A nanobody against the Alteromonadales UPF0102 protein PTD2_07269

The site on PTD2_07269 poses a problem of mixed chemistry. A helix presents arginines, glutamines, a glutamate and a histidine beside a hydrophobic patch, so a binder has to cover nonpolar surface while satisfying opposite charges. All structures and binding outcomes here were computed, and none was measured.

Target sequence: MNWFSTVFQNSRDKGQYYEQLAQKYLISQGLTPVTCNFWCKLGEIDLIMQDKKTWVFIEVKYRKSQRYGGANVAFTTQKQQRLRRAIEHYIQLNQLQNSPLRVDFIAINGQNPYQFNWFKNVL

Starting nanobody: EVKLVESGGGLVQPGGSLRLSCAASGSNSNLSIMGWYRQTPGKQRDLVADISASGLILYGDSVKGRFTISRDNTKNTVYLQMNSLKPEDTAVYYCYGLTVLGPEYWGQGTQVTVSS

A model of the two together, with the target as the first chain:
Amino acid sequence: MNWFSTVFQNSRDKGQYYEQLAQKYLISQGLTPVTCNFWCKLGEIDLIMQDKKTWVFIEVKYRKSQRYGGANVAFTTQKQQRLRRAIEHYIQLNQLQNSPLRVDFIAINGQNPYQFNWFKNVL
Amino acid sequence: EVKLVESGGGLVQPGGSLRLSCAASGSNSNLSIMGWYRQTPGKQRDLVADISASGLILYGDSVKGRFTISRDNTKNTVYLQMNSLKPEDTAVYYCYGLTVLGPEYWGQGTQVTVSS
């Protein structure tokens, strides 16, 4: 079961796989995709989606196990700071200053089957 | 150039309250994030709280539940309501701000002292 990790060329490729996995799950839950992975000097947004008119900025994290809190613990204060800076940049670039928005966190745990824990409005 | 002007610091007894404010002025004073850091002598500045133009808030762990940050985008002003103050909250509190991709701007700092 380790060939999953050996197929990926670097940690960016592995992260993009889990971001796509989360996106598929969230589409099945009714969200509309906008883009995967927005990157700027200040930080990164893993997923950008819409829930009707609301722009949803989503942090994605994967853990094989729940040891030490698993993926549910990974949304640190420092990561939240970087995410907020990237979101404000995205808003300015796309002129979304008057659009409703929220920030969600989605944890992916385990492997075949994957478990998804979706935490809405975490900021 | 952006200029940040703090006010509201002072001496207060433990359990007391203070309200800090910081007004941004100057060219391009639309800051994407505004907030407060604090510093005790010999230590690095620690985040107290900040708030984005869109209303996303982050608190430092030591102040959650006691401090409340708010922002008036029409006045380019950020406010910090500090309740249930403790001696360990004694520090110089610095207003800071960021444009979207630009440098950080810092105020001169205001002293908050919590002592009997």

Numbering is sequential along each chain, not by an antibody scheme. Every substitution was made in the nanobody, on the running best.

1. L58→T changed a CDR2 leucine that lay against target T77 and Q81. Predicted affinity was lower, and the starting design was kept. The variant could not be placed reliably; threonine is shorter and more polar, and probably covered this end of the helix less well.

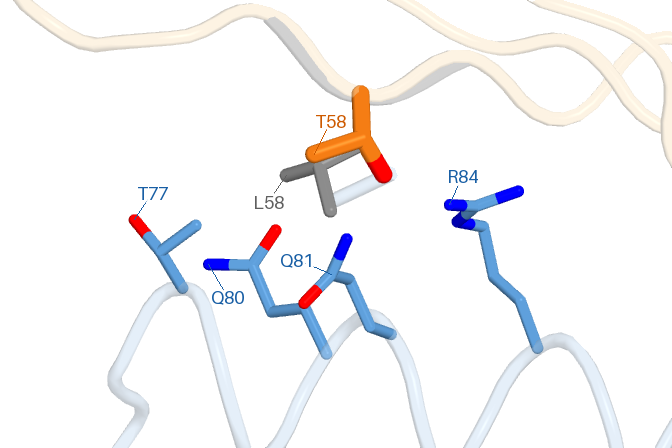
L58→T overlaid on the earlier pose near target T77, Q80, Q81 and R84, with the old side chain gray, the new one orange and target residues blue. Only one of the repeated predictions is pictured each time, with dashes for its possible hydrogen bonds; the description keeps to bonds found in a majority of the models.

2. I33→M + L98→S replaced CDR1 and CDR3 residues that both rested on target R85. Computed binding went up, making this the running best. M33 reached target R84 as well as R85, while S98 only grazed R85. Flexible methionine may fit well along the arginine stems, though neither substitution was tested alone.

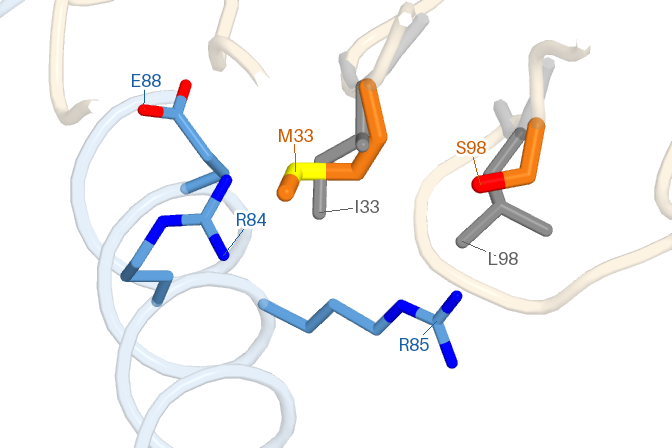
I33→M + L98→S beside target R84, R85 and E88.

3. S54→W + I57→D altered CDR2, where S54 made side-chain and backbone hydrogen bonds with target E88 and I57 brushed target R84. The modelled interface deteriorated sharply, and the pair was dropped. No dependable pose emerged. Tryptophan may have crowded E88, but the added negative charge could also have contributed.

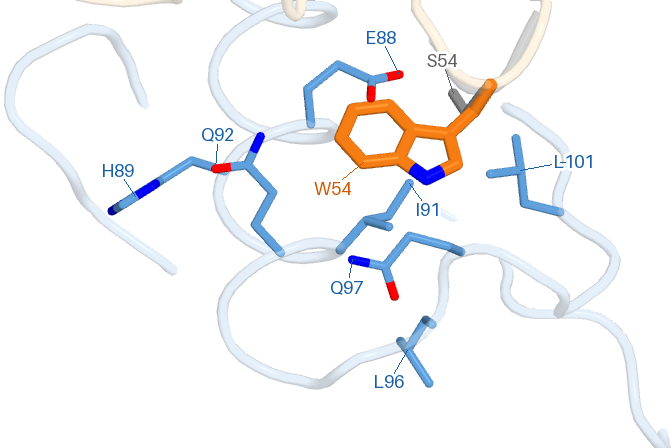
S54→W overlaid on the earlier pose near target E88, I91 and Q92.

4. V100→L lengthened a CDR3 side chain that touched target H89. The variant outperformed in silico and became the running best. L100 contacted target L42, R85, E88 and H89, suggesting that it reached surface valine could not. Elsewhere, binder S32 gained a hydrogen bond to target Q92, and binder L58 settled against target R84.

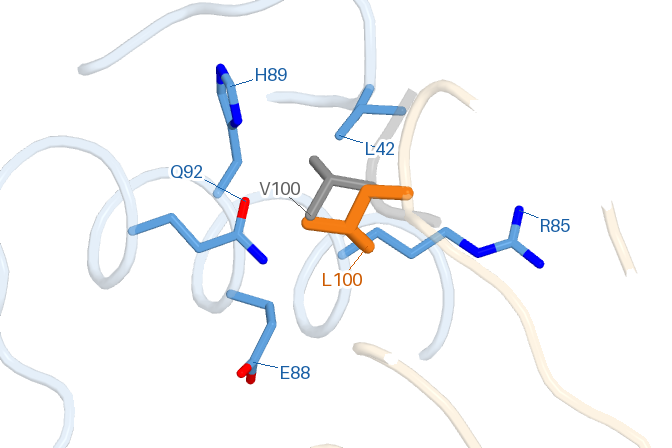
V100→L among target L42, R85, E88, H89 and Q92.

5. D50→S + S54→L removed two polar CDR2 side chains. D50 had formed a salt bridge with target R84 and a hydrogen bond with Q81, while S54 bonded to target E88. Computed binding fell steeply, and neither was kept. The pose was uncertain, plausibly because serine lacks the charge and leucine's side chain cannot hydrogen-bond.

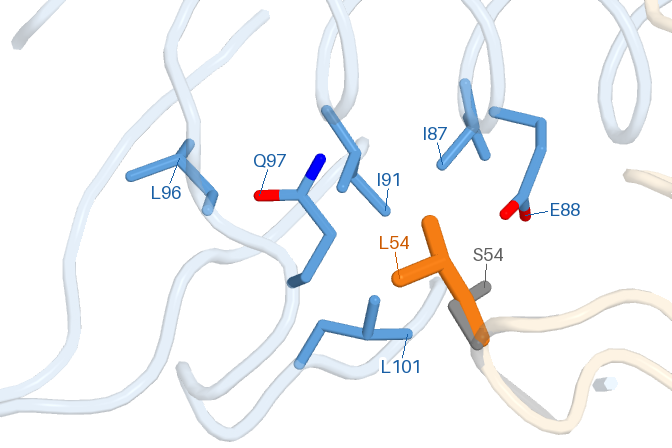
S54→L overlaid on the earlier pose near target I87, E88 and I91.

6. S32→A + I57→R + L101→Q + P103→D spanned all three CDRs. Binder S32 had hydrogen-bonded to target Q92, I57 had brushed R84, binder L101 had leaned on target L42, and P103 had no lasting contact. Predicted affinity was higher, and all four were carried forward. A32 lightly touched target E88, R57 grazed R84 and L123, Q101 grazed K41 and L42, and D103 stayed clear. Binder L100 traded target L42 and R85 for Q92, and D50 lost a backbone hydrogen bond to R84. These contacts did not explain the gain.

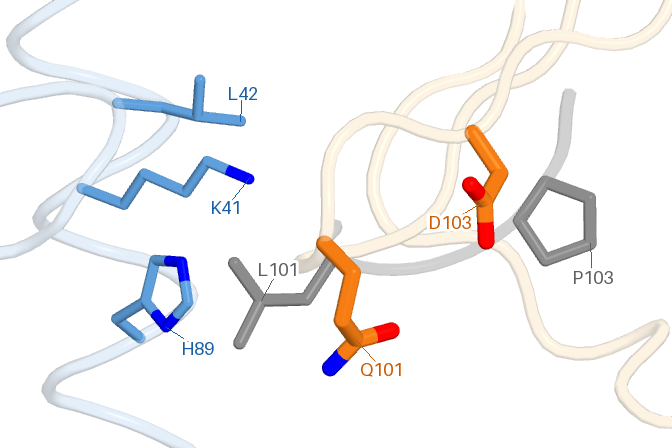
L101→Q + P103→D with target K41, L42 and H89.

7. D50→E + L56→G lengthened the acid paired with target R84 and removed a CDR2 leucine nestled among target R84, I87, L101 and V103. The variant underperformed badly in silico and was discarded. With no trustworthy pose, the cause remained open: glycine would leave the hydrophobic patch bare, and glutamate might misplace the charge.

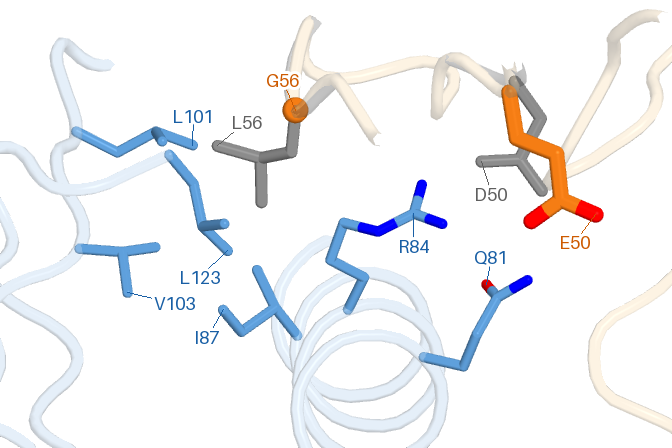
D50→E + L56→G overlaid on the earlier pose near target Q81, R84, I87, L101 and V103.

8. I51→E + S54→N changed a CDR2 residue at the fringe of target R84 and the serine bonded to target E88. Computed binding was about level, so the running best stood. E51 remained peripheral. N54 preserved the hydrogen bonds to E88 and also lay against target I91, suggesting that another compact polar residue could serve here.

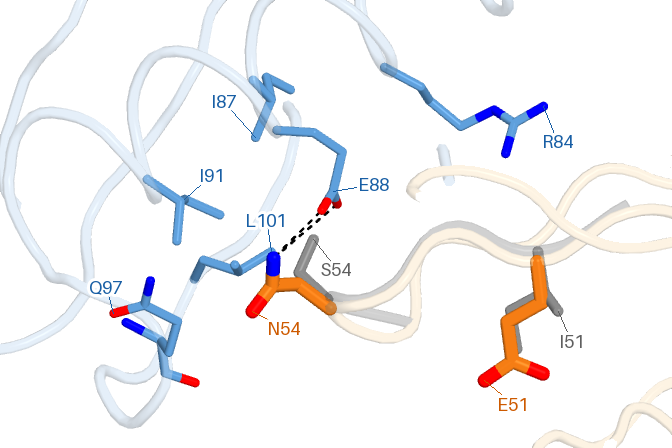
I51→E + S54→N near target R84, E88 and I91.

9. Y96→R replaced a CDR3 tyrosine in faint contact with target R85. Predicted affinity hardly moved, and the substitution was not adopted. R96 found no steady partner, while binder D50 drew closer to target R84 and L100 exchanged target Q92 for L42. Position 96 apparently contributed little directly.

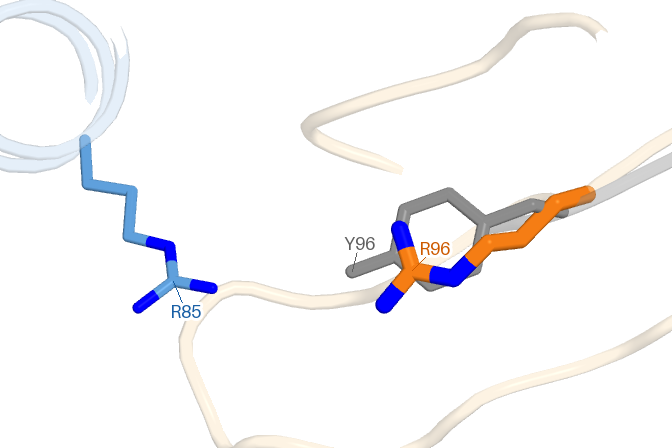
Y96→R near target R85.

10. D50→H + L56→M + Y96→M + L100→W changed the partner of target Q81 and R84, the leucine in the hydrophobic patch, the tyrosine near target R85, and the leucine across target E88, H89 and Q92. The modelled interface deteriorated greatly, and the set was rejected. No reliable placement was found. Losing the salt bridge was a plausible cause, inseparable from the other changes.

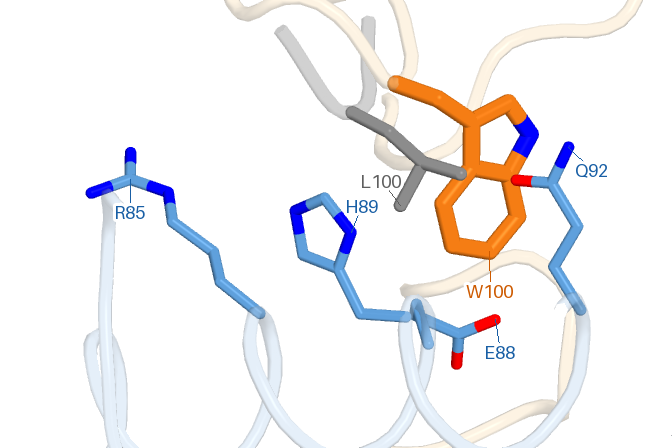
L100→W overlaid on the earlier pose near target R85, E88, H89 and Q92.

11. A32→S + D50→E + L56→S + L58→I altered a light contact with target E88, the salt bridge to R84, the leucine on the hydrophobic patch, and the leucine along target T77, Q80, Q81 and R84. Computed binding went far down, leaving the running best unchanged. The pose was unresolved. Serine would suit the patch poorly, though reshaping positions 50 and 58 may also have mattered.

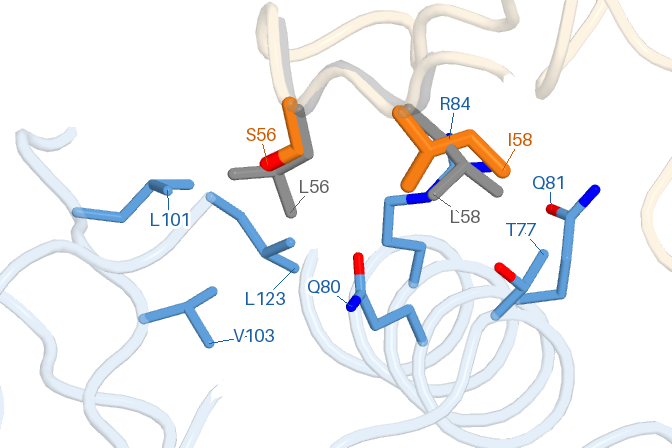
L56→S + L58→I overlaid on the earlier pose near target T77, Q81, R84, L101 and V103.

12. S52→E replaced a CDR2 serine that sat against target E88 and hydrogen-bonded to it. Predicted affinity was much lower, so serine stayed. The variant had no convincing pose, probably because a larger, negative side chain crowded and repelled E88.

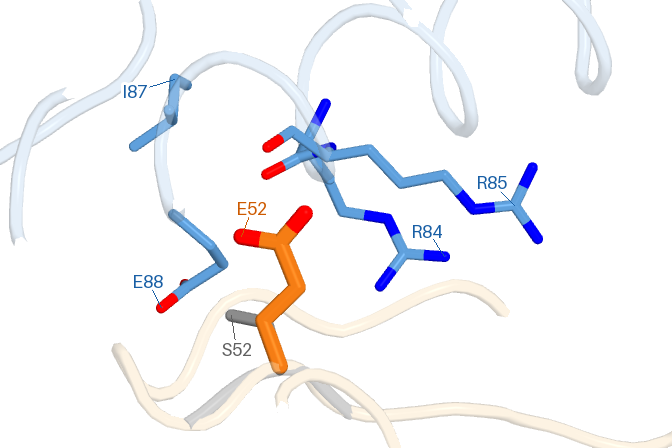
S52→E overlaid on the earlier pose near target R84, R85, I87 and E88.

13. D50→P + G102→E changed the aspartate holding target Q81 and R84 and a CDR3 glycine skimming target L42. In silico the variant underperformed by a wide margin and was set aside. Its placement was uncertain. Proline cannot form the salt bridge and may have distorted the strand, while losing glycine could have constrained CDR3.

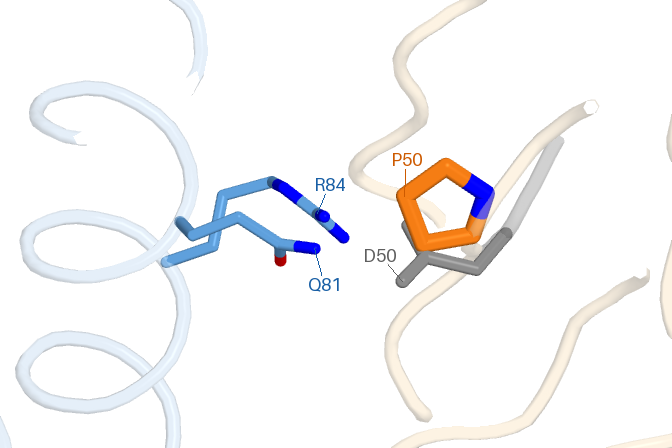
D50→P overlaid on the earlier pose near target Q81 and R84.

14. A32→N + S54→R enlarged two residues at target E88, one touching it lightly and the other hydrogen-bonded to it. Computed binding dropped heavily, and the pair was not kept. N32 nevertheless hydrogen-bonded to E88. R54 retained the backbone bond to E88 but not the side-chain one, stretching past target I91 and L101 to bond with the backbone of Q97 and S99. Binder L56 lost target V103, so the new contacts may have come at the cost of seating CDR2 well.

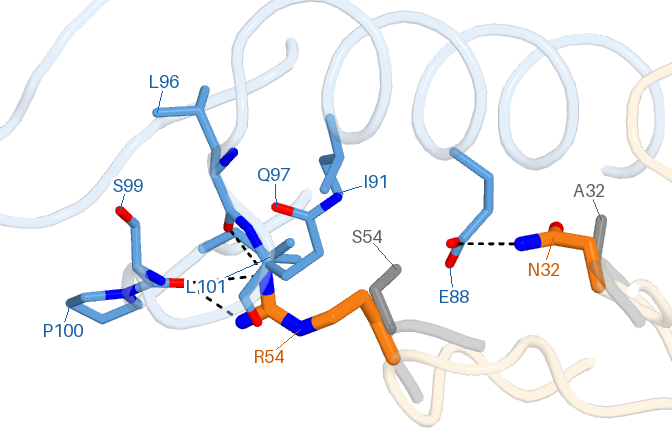
A32→N + S54→R with target E88, I91, Q97, S99 and L101.

15. D50→T changed only the aspartate bonded to target Q81 and R84. The modelled interface deteriorated severely, and aspartate was retained. No pose could be assigned with confidence. This isolated the importance of D50, most likely as a short carboxylate placed to meet R84.

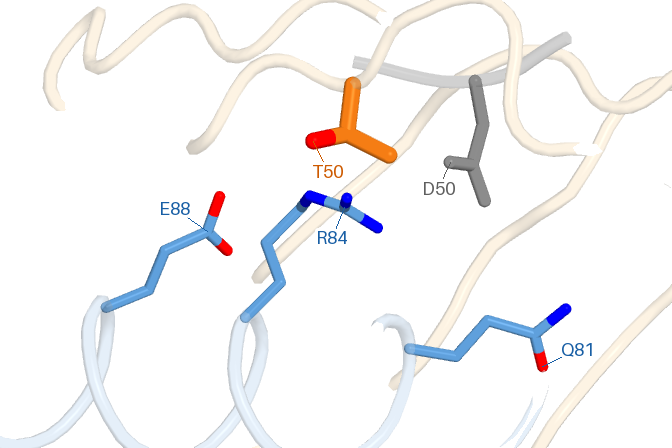
D50→T overlaid on the earlier pose near target Q81, R84 and E88.

16. L100→S shortened the CDR3 leucine lying across target E88, H89 and Q92. Predicted affinity was essentially unchanged, and leucine stayed. S100 made a backbone hydrogen bond with H89 and a hydrogen bond with Q92, while binder A32 moved against target E88. Polar contacts apparently compensated for the lost packing.

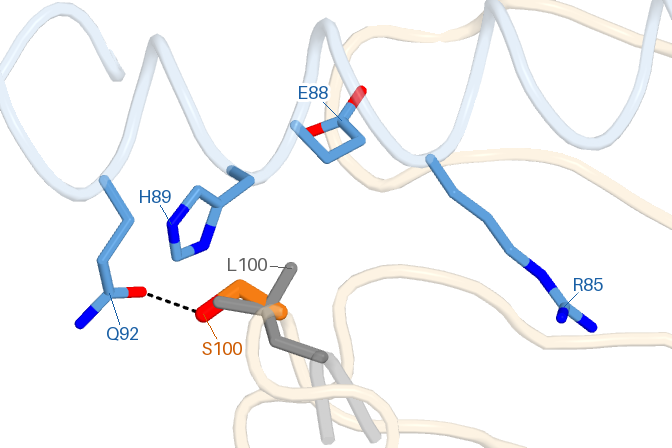
L100→S near target R85, E88, H89 and Q92.

The best design overall was variant 6, carrying S32→A + I33→M + I57→R + L98→S + V100→L + L101→Q + P103→D. Its computed binding was far above that of the starting nanobody, with moderate confidence in the modelled interface.

Final nanobody: EVKLVESGGGLVQPGGSLRLSCAASGSNSNLAMMGWYRQTPGKQRDLVADISASGLRLYGDSVKGRFTISRDNTKNTVYLQMNSLKPEDTAVYYCYGSTLQGDEYWGQGTQVTVSS

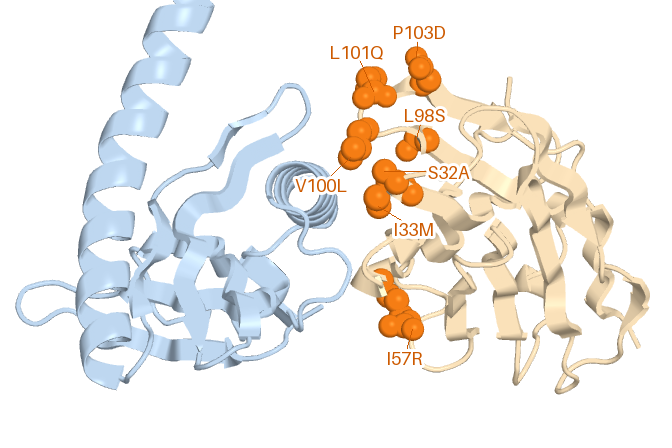
The final complex, with the target pale blue, the binder pale orange and side chains that differ from the start as orange spheres.

The predictions favored an interface carried by CDR2: aspartate at binder position 50 for target R84 and Q81, serine at 52 and a compact polar residue at 54 for target E88, and leucine at 58 along target T77, Q80, Q81 and R84. Leucine at 56 filled the patch of target I87, L101 and V103, although it was only ever replaced together with D50. Around this core, methionine at 33 lay against target R84, and either leucine or serine at 100 engaged target H89 and Q92.

The predictions argued against replacing D50, putting an acid at 52 or swapping L58 for threonine. Variants with tryptophan, leucine or arginine at 54 also fared poorly, though each carried a second substitution.